# Mutating a nanobody against tetratricopeptide repeat protein 1

The target was tetratricopeptide repeat protein 1 from a sordariomycete fungus, possibly just one domain of it.

Target sequence: MSSSEPINDDVVKKPDAGEKSDAGDPADGEELRFTPEEEEYQDALNKYDDAINSCPKYLHYPRAVIYSNIAACHIQLEDWKEAIKSASDSLRSLEKLEQNDPRLQHDGKKDGEEKSKKEADDVEEEIISSGASRAAPAPESVDEEVKKLKVNIQRIRCKALMRRARGRTEAGGWHNLAGAEEDCKALAAKPESLTPADLRVVQKQLRELPPRVKAAQEKEMGEMWGKLKDLGNGILKPFGLSTNNFQMVKDENTGGYSMNFQPGGKSQ

Starting nanobody: EVQLVESGGGLVQAGESLRLSCAASGSRVFRNPPGWYRQPPGKQREGVAAILSVNKKRYAESVKGRFAISKANAKNTVYLQMNSLRPEDTAVYYCKVIENRVDYWGQGTQVTVSS

The predicted pose of the binder on its target:
Amino acid sequence: MSSSEPINDDVVKKPDAGEKSDAGDPADGEELRFTPEEEEYQDALNKYDDAINSCPKYLHYPRAVIYSNIAACHIQLEDWKEAIKSASDSLRSLEKLEQNDPRLQHDGKKDGEEKSKKEADDVEEEIISSGASRAAPAPESVDEEVKKLKVNIQRIRCKALMRRARGRTEAGGWHNLAGAEEDCKALAAKPESLTPADLRVVQKQLRELPPRVKAAQEKEMGEMWGKLKDLGNGILKPFGLSTNNFQMVKDENTGGYSMNFQPGGKSQ
Amino acid sequence: EVQLVESGGGLVQAGESLRLSCAASGSRVFRNPPGWYRQPPGKQREGVAAILSVNKKRYAESVKGRFAISKANAKNTVYLQMNSLRPEDTAVYYCKVIENRVDYWGQGTQVTVSS
Repeated sequence: MSSSEPINDDVVKKPDAGEKSDAGDPADGEELRFTPEEEEYQDALNKYDDAINSCPKYLHYPRAVIYSNIAACHIQLEDWKEAIKSASDSLRSLEKLEQNDPRLQHDGKKDGEEKSKKEADDVEEEIISSGASRAAPAPESVDEEVKKLKVNIQRIRCKALMRRARGRTEAGGWHNLAGAEEDCKALAAKPESLTPADLRVVQKQLRELPPRVKAAQEKEMGEMWGKLKDLGNGILKPFGLSTNNFQMVKDENTGGYSMNFQPGGKSQ
Repeated sequence: EVQLVESGGGLVQAGESLRLSCAASGSRVFRNPPGWYRQPPGKQREGVAAILSVNKKRYAESVKGRFAISKANAKNTVYLQMNSLRPEDTAVYYCKVIENRVDYWGQGTQVTVSS
């Protein structure tokens, strides 16, 4: 086995500066190449950017779909901050859609009410509210169209929440991990809206996130408290006090913190 | 037409830093992974860094840990932060972008690192 003279790229010369060449020229360094899959997701992002810039701002549902797809591409490119932003934009677009359509307003029947009753009411309302203004409507009525829209809205919401939770989980830090847990809890509140595979992902995250949130919270609060003690000791020292006269107390119910004064300077 | 203008080169001492900029003109030019290349004196052009997204970057081994690539899509600009410069980093630095499967190159900016 001999490799003292490796075969190199002597077939194609590198172009001079300012010249054009085809993409993927063999003269490109191997260590700078991205996979075809990565390049395809970037191409998709470019197309979605064109779509969102061309989409009228009042078309909230199409915008929500485009933003959700943008978030999915950013997840695949491991661009966690942009995935979080795009997923949030999708969710805001859905909120605007729901605020601007009276058929969606006040139809927030209580979450957890049995679907058969609500669906029966929706079907009955659909029949009553449908007008014969069209000559030969398909088997769908106005109430059935609204029902399908609500299902689609919830589907897009679930996709956006899952992508935001994933981006927040990967970005890390107390703020992001807490947000990821919140997103997963929102998803788990309506498990019937998830595929079995997506439900398993959400349930796994709900098991794994709480200890990570706690660890990140404790780390960041400890670092902040340490900095406050260093600054406070410099300020308090002339008055015969130290930060040991104060302690933070965690509220087990809310997860928040408060500051208590401890005469005598004992710490906990 | 796509045009690329590099800037930020110059003469510096070893251990110092430079920040290169590559401003592109032409709508949506930074849609594919832009990159930085360099041609040392008497040598062939070699890859330095490329960026697809914040977390998908590539670096030549000789510059890992010292150089950082970034981009600002709103400004159509890609950057190369070069820290802990060494005399062997002396080269003409070029940016490259890809548009519709065609490579576009800038005219280059000279970076000279003296000992």

The site spanned loops and helices between the target's Asp28 and Asp50, plus a patch from Gln76 to Trp80. It was rich in acidic side chains, with hydrophobic Leu32, Phe34 and Leu77 among them. Numbering runs sequentially along each chain, without an antibody scheme, and CDR1 to CDR3 are the nanobody's binding loops.

A script chose the mutations, and each variant was built on the best design so far and compared with it. Every structure and binding outcome here was computed, and none was measured.

## Val54Leu/Val102Ile/Asp103Gln

Predicted affinity fell sharply with Val54Leu/Val102Ile/Asp103Gln, and no reliable pose emerged. In CDR3, Asp103 had hydrogen-bonded to the target's Ser21 and Val102 had rested on its Lys20, while Val54 in CDR2 only grazed its Asp79. Glutamine removed a negative charge near the target's Asp28, which should have eased repulsion, so the contacts offer no clear explanation.

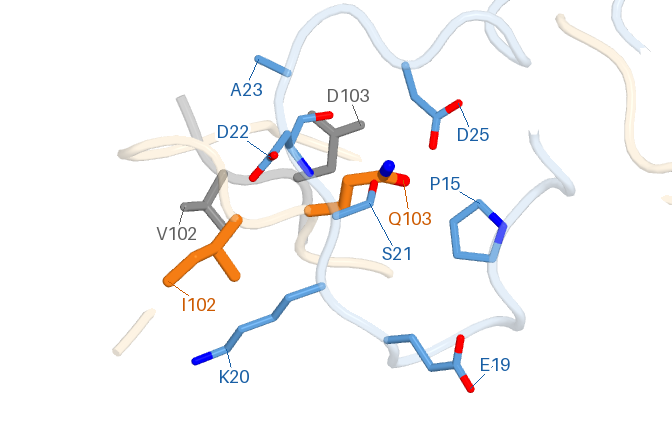
Asp103Gln and Val102Ile on the earlier pose near the target's Lys20 and Ser21, with old side chains gray, new ones orange and target residues blue. Only one of the repeated predictions is pictured each time, with dashes for its possible hydrogen bonds; the text follows the consensus of the predictions, so the two can differ.

## Tyr59Leu/Arg101Asp

Owing to Tyr59Leu/Arg101Asp, the modelled complex strengthened, and this became the best design so far. Leu59 in CDR2 brushed the target's Glu31 and Leu32, as tyrosine had. Arg101 in CDR3 had skimmed the target's Ser21 and Asp22, whereas aspartate made no lasting contact. The pose shifted and the nanobody's Arg28 gained a salt bridge to the target's Asp49, so the benefit may have been indirect.

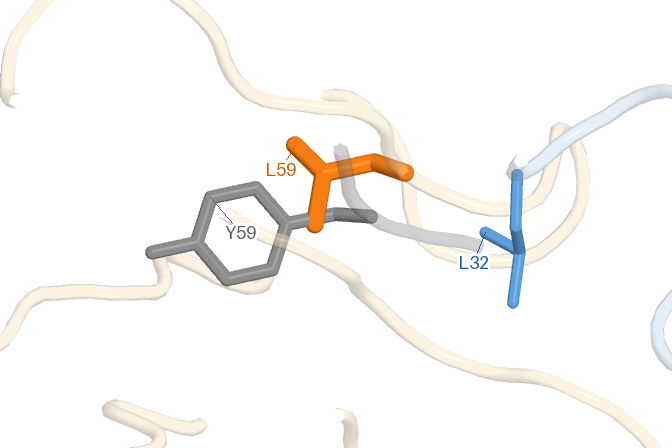
Tyr59Leu beside the target's Leu32.

## Arg28Gly/Ala50Pro

The Arg28Gly/Ala50Pro variant's predicted engagement faded badly, leaving no trustworthy pose. Glycine could not keep CDR1's new salt bridge to the target's Asp49. Ala50 in CDR2 had sat against the target's Phe34, and proline may have distorted the backbone there.

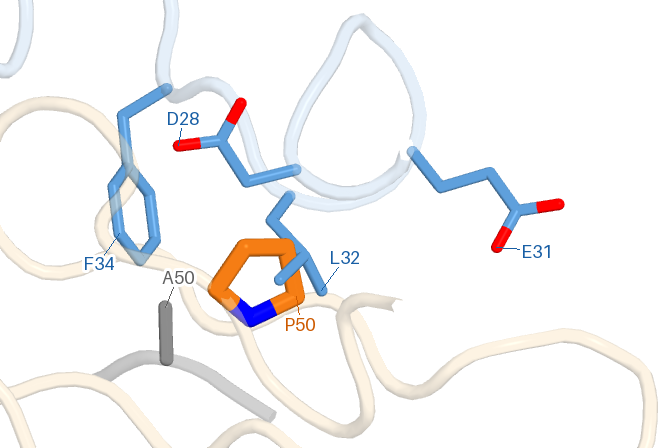
Ala50Pro on the earlier pose, near the target's Leu32 and Phe34.

## Arg28Pro/Arg31Leu/Ile51Asp

With Arg28Pro/Arg31Leu/Ile51Asp in place, predicted binding was far worse and the pose uncertain. Both CDR1 arginines had formed salt bridges to the target's Asp49, and Arg31 also reached its Asp50. Neither replacement could pair with an acid. Ile51 in CDR2 hardly met the target's Phe34, but a charge there might have unsettled the nanobody's own fold.

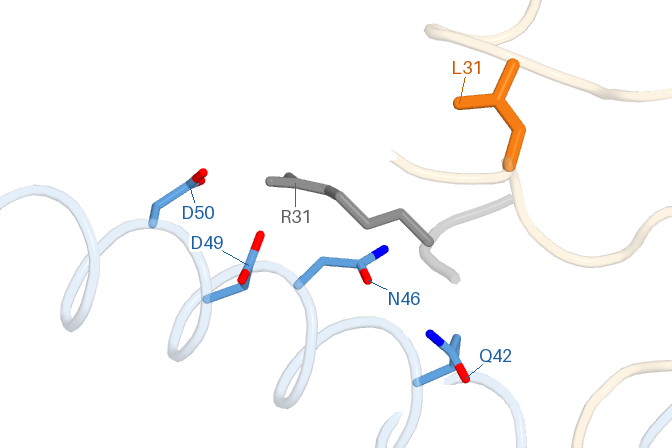
Arg31Leu on the earlier pose, facing the target's Asn46, Asp49 and Asp50.

## Phe30Tyr/Ala50Thr/Arg58Gly

Once Phe30Tyr/Ala50Thr/Arg58Gly was made, the nanobody was predicted to bind much worse, with no dependable pose. Arg58 in CDR2 had lain against the target's Leu32 and Phe34, hydrogen-bonded to its Arg33 backbone and paired with its Glu38. Glycine offered no side chain for any of that. The other mutations added bulk where Phe30 met the target's Asp49 and Ala50 met its Phe34.

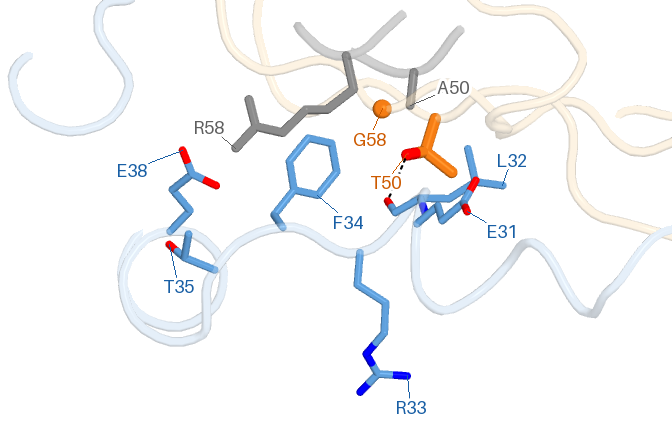
Arg58Gly and Ala50Thr beside the target's Leu32, Arg33, Phe34 and Glu38.

## Arg31Asn/Lys57Arg

Here's how Arg31Asn/Lys57Arg fared: predicted binding was far weaker, and no convincing pose appeared. Lys57Arg kept the charge at a CDR2 position that scarcely reached the target's Phe34. Suspicion therefore falls on Asn31, which was too short and neutral to replace arginine's salt bridges to the target's Asp49 and Asp50.

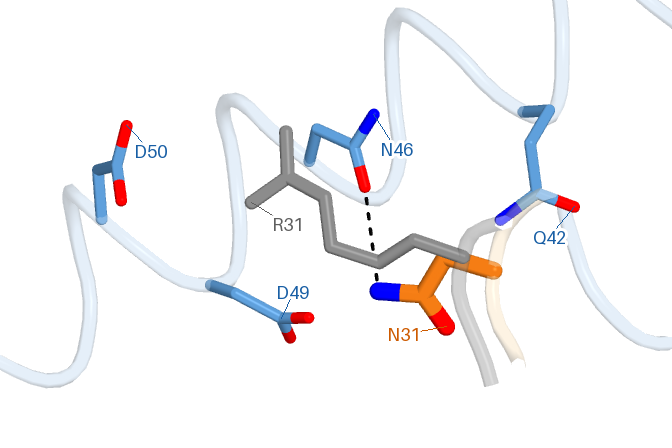
Arg31Asn near the target's Asn46, Asp49 and Asp50.

## Arg28Asp/Asn55Gly/Lys57Thr

Computed affinity dropped steeply for Arg28Asp/Asn55Gly/Lys57Thr, and the pose was unresolved. Asp28 put a negative charge where the nanobody had paired with the target's Asp49, inviting repulsion. Gly55 removed a CDR2 side chain that had hydrogen-bonded to the target's Glu78 backbone. Position 57 had little contact to lose.

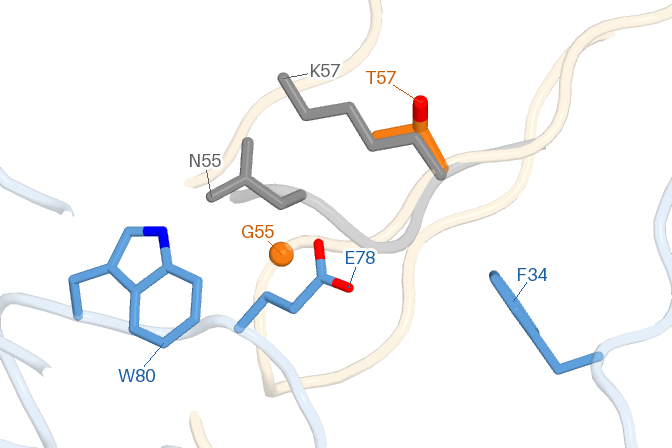
Asn55Gly and Lys57Thr on the earlier pose, near the target's Phe34, Glu78 and Trp80.

## Phe30His/Arg31Ser

Phe30His/Arg31Ser greatly weakened the modelled complex. In a shifted pose, Ser31 rested on the target's Leu45, without arginine's salt bridges or the backbone hydrogen bond to its Asn46. Phe30 had hydrogen-bonded through its backbone to the target's Gln42, but His30 only skimmed the target's Leu45, Asp49 and His74. CDR1 appeared to have lost its polar anchoring.

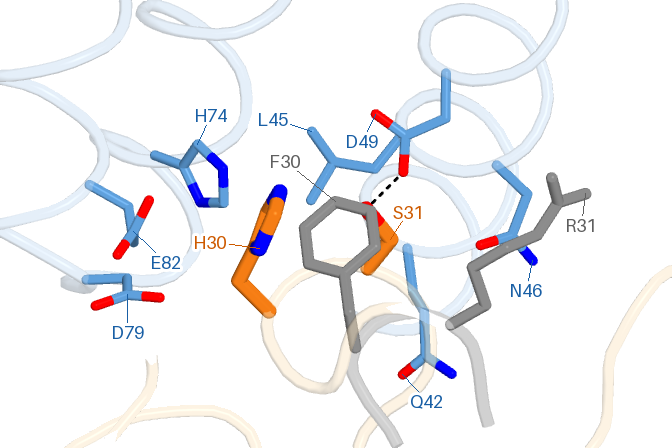
Arg31Ser and Phe30His near the target's Leu45, Asn46, Asp49 and His74.

## Asn55Pro/Arg58Pro/Leu59Pro

The Asn55Pro/Arg58Pro/Leu59Pro variant's expected hold on the target fell away steeply, and it could not be placed reliably. Proline could replace neither Asn55's hydrogen bond to the target's Glu78 backbone nor Arg58's salt bridge to its Glu38. Leu59 had contributed little contact, but so many prolines probably strained CDR2.

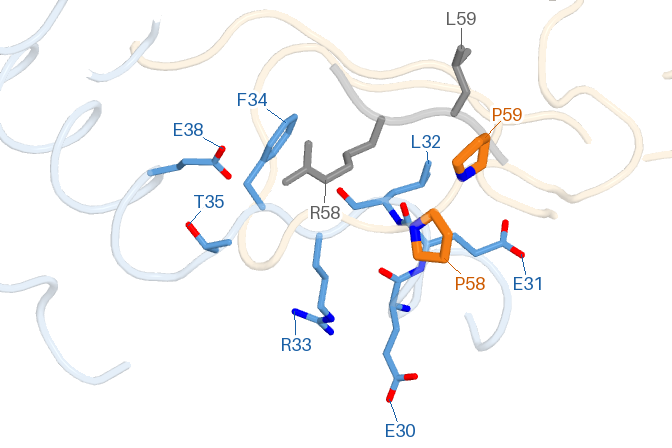
Arg58Pro and Leu59Pro on the earlier pose, along the target's Glu30 to Glu38 segment.

## Phe30Gln/Arg31Gly/Ala50Gly

With Phe30Gln/Arg31Gly/Ala50Gly, the target was engaged far less well in the prediction, and the pose moved. Gln30 still leaned on the target's Asp49 but lost the backbone hydrogen bond to its Gln42. Gly31 made no salt bridges, and Gly50 merely brushed the target's Leu32 and Phe34. Charge pairing and hydrophobic packing thinned together, so either could have mattered.

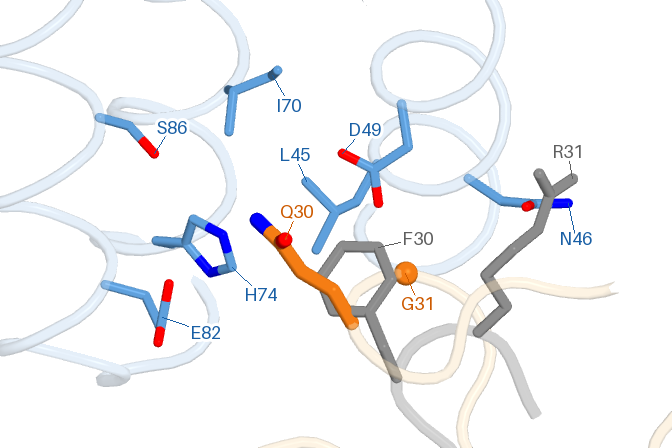
Arg31Gly and Phe30Gln near the target's Leu45, Asn46 and Asp49.

## Arg31Phe/Leu52His

Making Arg31Phe/Leu52His left the nanobody a much poorer predicted binder, without a credible pose. Phenylalanine offered bulk but no charge to the target's Asp49 and Asp50. Leu52 in CDR2 had nestled against the target's Phe34, Glu38 and Gln42, where a rigid, more polar histidine may have fitted poorly.

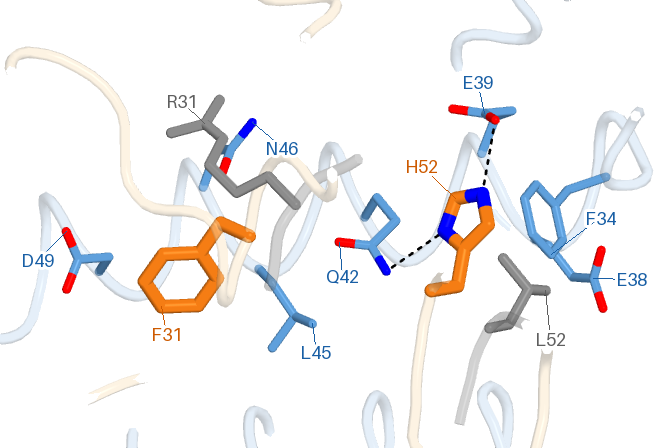
Arg31Phe and Leu52His near the target's Phe34, Glu38, Gln42 and Asp49.

## Arg31Ile/Ile51Asp/Val54Leu

The verdict on Arg31Ile/Ile51Asp/Val54Leu was far weaker predicted binding, with no settled pose. Isoleucine put a hydrocarbon side chain opposite the target's Asp49 and Asp50. Positions 51 and 54 had made only glancing contacts, although both mutations had appeared in earlier losing variants and could have shared the blame.

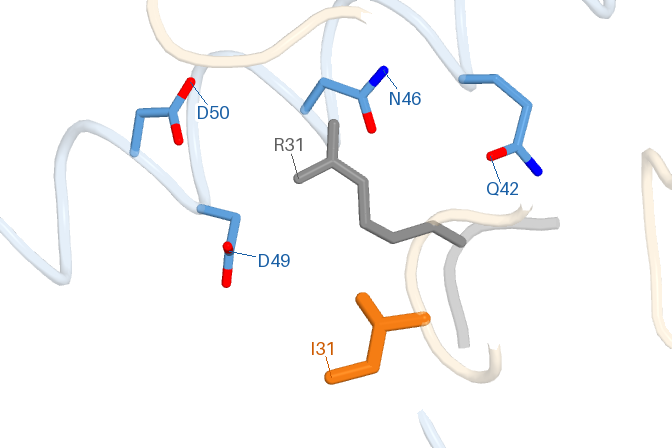
Arg31Ile facing the target's Asn46, Asp49 and Asp50.

## Ser53Asn/Lys57Gln/Leu59Gly

Predicted affinity improved with Ser53Asn/Lys57Gln/Leu59Gly, making it the best design so far. Asn53 in CDR2 kept serine's hydrogen bond to the target's Leu77 backbone and its packing against the target's Asp79. Gln57 and Gly59 stayed at the fringe of the interface.

Elsewhere, the nanobody's Arg31 lost its salt bridge to the target's Asp49 while keeping the one to Asp50. The target's Glu78 also lost its salt bridge with Lys56 and its packing with Asn55. The contacts do not explain the gain, and no single mutation can be credited.

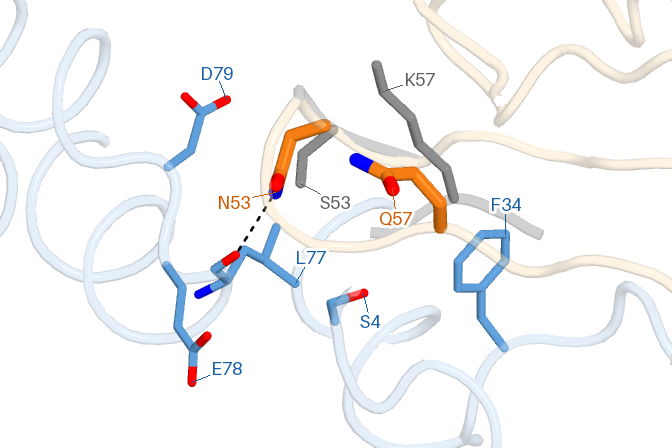
Ser53Asn and Lys57Gln near the target's Phe34, Leu77 and Asp79.

## Leu52Gly/Asn55Thr/Gly59Gln

Owing to Leu52Gly/Asn55Thr/Gly59Gln, the modelled complex weakened severely and had no clear pose. Removing Leu52's side chain probably left a gap against the target's Phe34. Threonine may have been too short to keep Asn55's hydrogen bond to the target's Glu78 backbone, while Gly59 had made only faint contact.

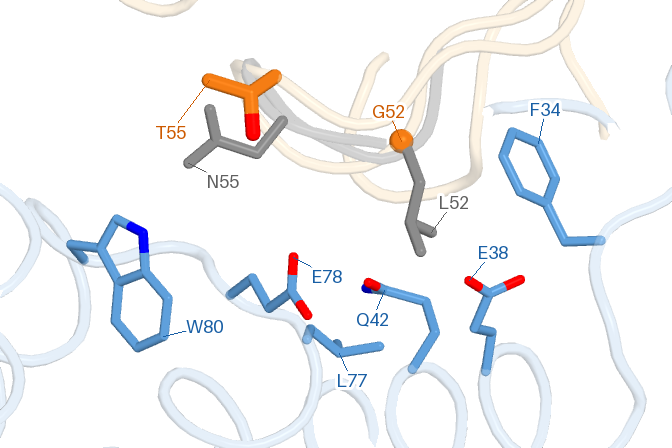
Leu52Gly and Asn55Thr on the earlier pose, near the target's Phe34, Gln42 and Glu78.

## Arg31Ser/Gly59Thr

The Arg31Ser/Gly59Thr variant's predicted engagement faded greatly. Ser31 kept a backbone hydrogen bond to the target's Asn46 but lost the salt bridge to its Asp50, and Thr59 just grazed its Leu32. As the pose shifted, the nanobody's Asn53 and Asn55 released the target's Leu77 and Glu78 backbones. New links formed from Asn53 to the target's Gln42 and Asp79, and from framework Arg45 to its Asp25, but apparently did not compensate.

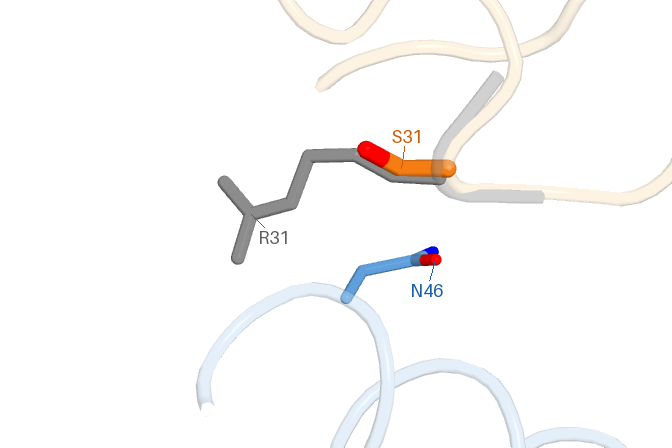
Arg31Ser beside the target's Asn46, with the earlier nanobody laid onto the new pose.

## Arg31Gly/Gln57Gly

With Arg31Gly/Gln57Gly in place, computed binding was far worse. Gly31 retained a backbone hydrogen bond to the target's Asn46, and position 57 still hardly met its Phe34. In the shifted pose, Lys56 regained its salt bridge to the target's Glu78, while framework Tyr37 left the target's Asp28. Losing Arg31's side chain, and its pairing with the target's Asp50, was the likeliest cost.

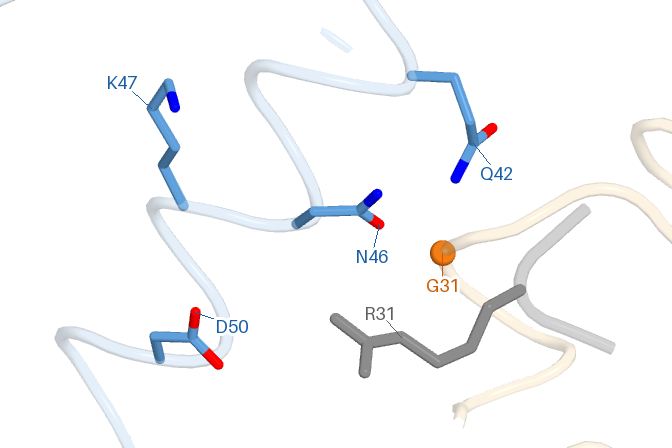
Arg31Gly near the target's Gln42, Asn46 and Asp50.

## Arg31Ser/Arg58Thr

Once Arg31Ser/Arg58Thr was made, the nanobody was expected to bind far worse, and no firm pose was found. Short, neutral side chains replaced the arginines that had paired with the target's Asp50 and Glu38, probably loosening CDR1 and CDR2 at once.

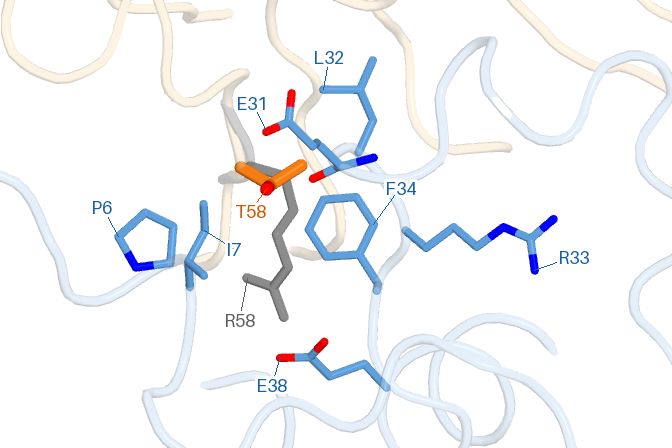
Arg58Thr on the earlier pose, near the target's Leu32, Arg33, Phe34 and Glu38.

## What this target wants from a binder

The best design overall came from Tyr59Leu/Arg101Asp followed by Ser53Asn/Lys57Gln/Leu59Gly. It was predicted to bind far better than the starting nanobody, with a confidently modelled interface.

Final nanobody: EVQLVESGGGLVQAGESLRLSCAASGSRVFRNPPGWYRQPPGKQREGVAAILNVNKQRGAESVKGRFAISKANAKNTVYLQMNSLRPEDTAVYYCKVIENDVDYWGQGTQVTVSS

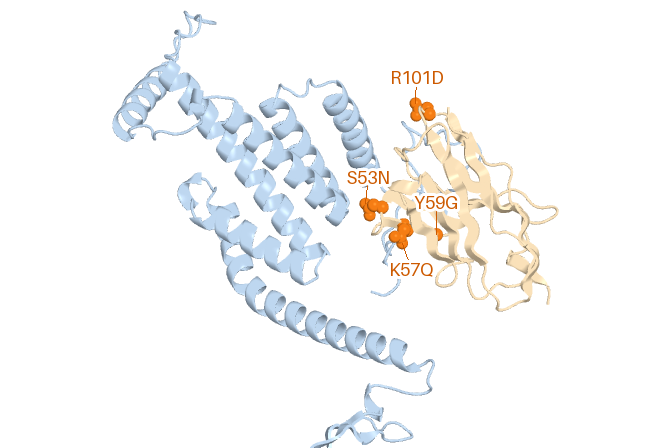
The final complex, with the target pale blue, the nanobody pale orange and side chains that differ from the start as orange spheres.

The predictions favor long, positive side chains facing the target's acids. The nanobody's Arg31 paired with the target's Asp50, Lys56 and Arg58 with its Glu38, and framework Arg45 with its Asp28. Every variant that replaced Arg31 or Arg58 fared far worse, although each carried other mutations too.

They also favor close hydrophobic packing around the target's Leu32 and Phe34, supplied by the nanobody's Pro33, Tyr37, a small Ala50, Leu52 and the long side chain of Arg58. Polar side chains at 53 and 55, both asparagine in the end, suited the backbone of the target's Leu77 and Glu78.

The gains came with mutations at lightly engaged positions 57, 59 and 101 and a contact-preserving swap at 53. The predictions argue against neutral residues at 31 or 58, removing Arg28's positive charge, prolines in CDR2, and shrinking or crowding the side chains that meet the target's Phe34.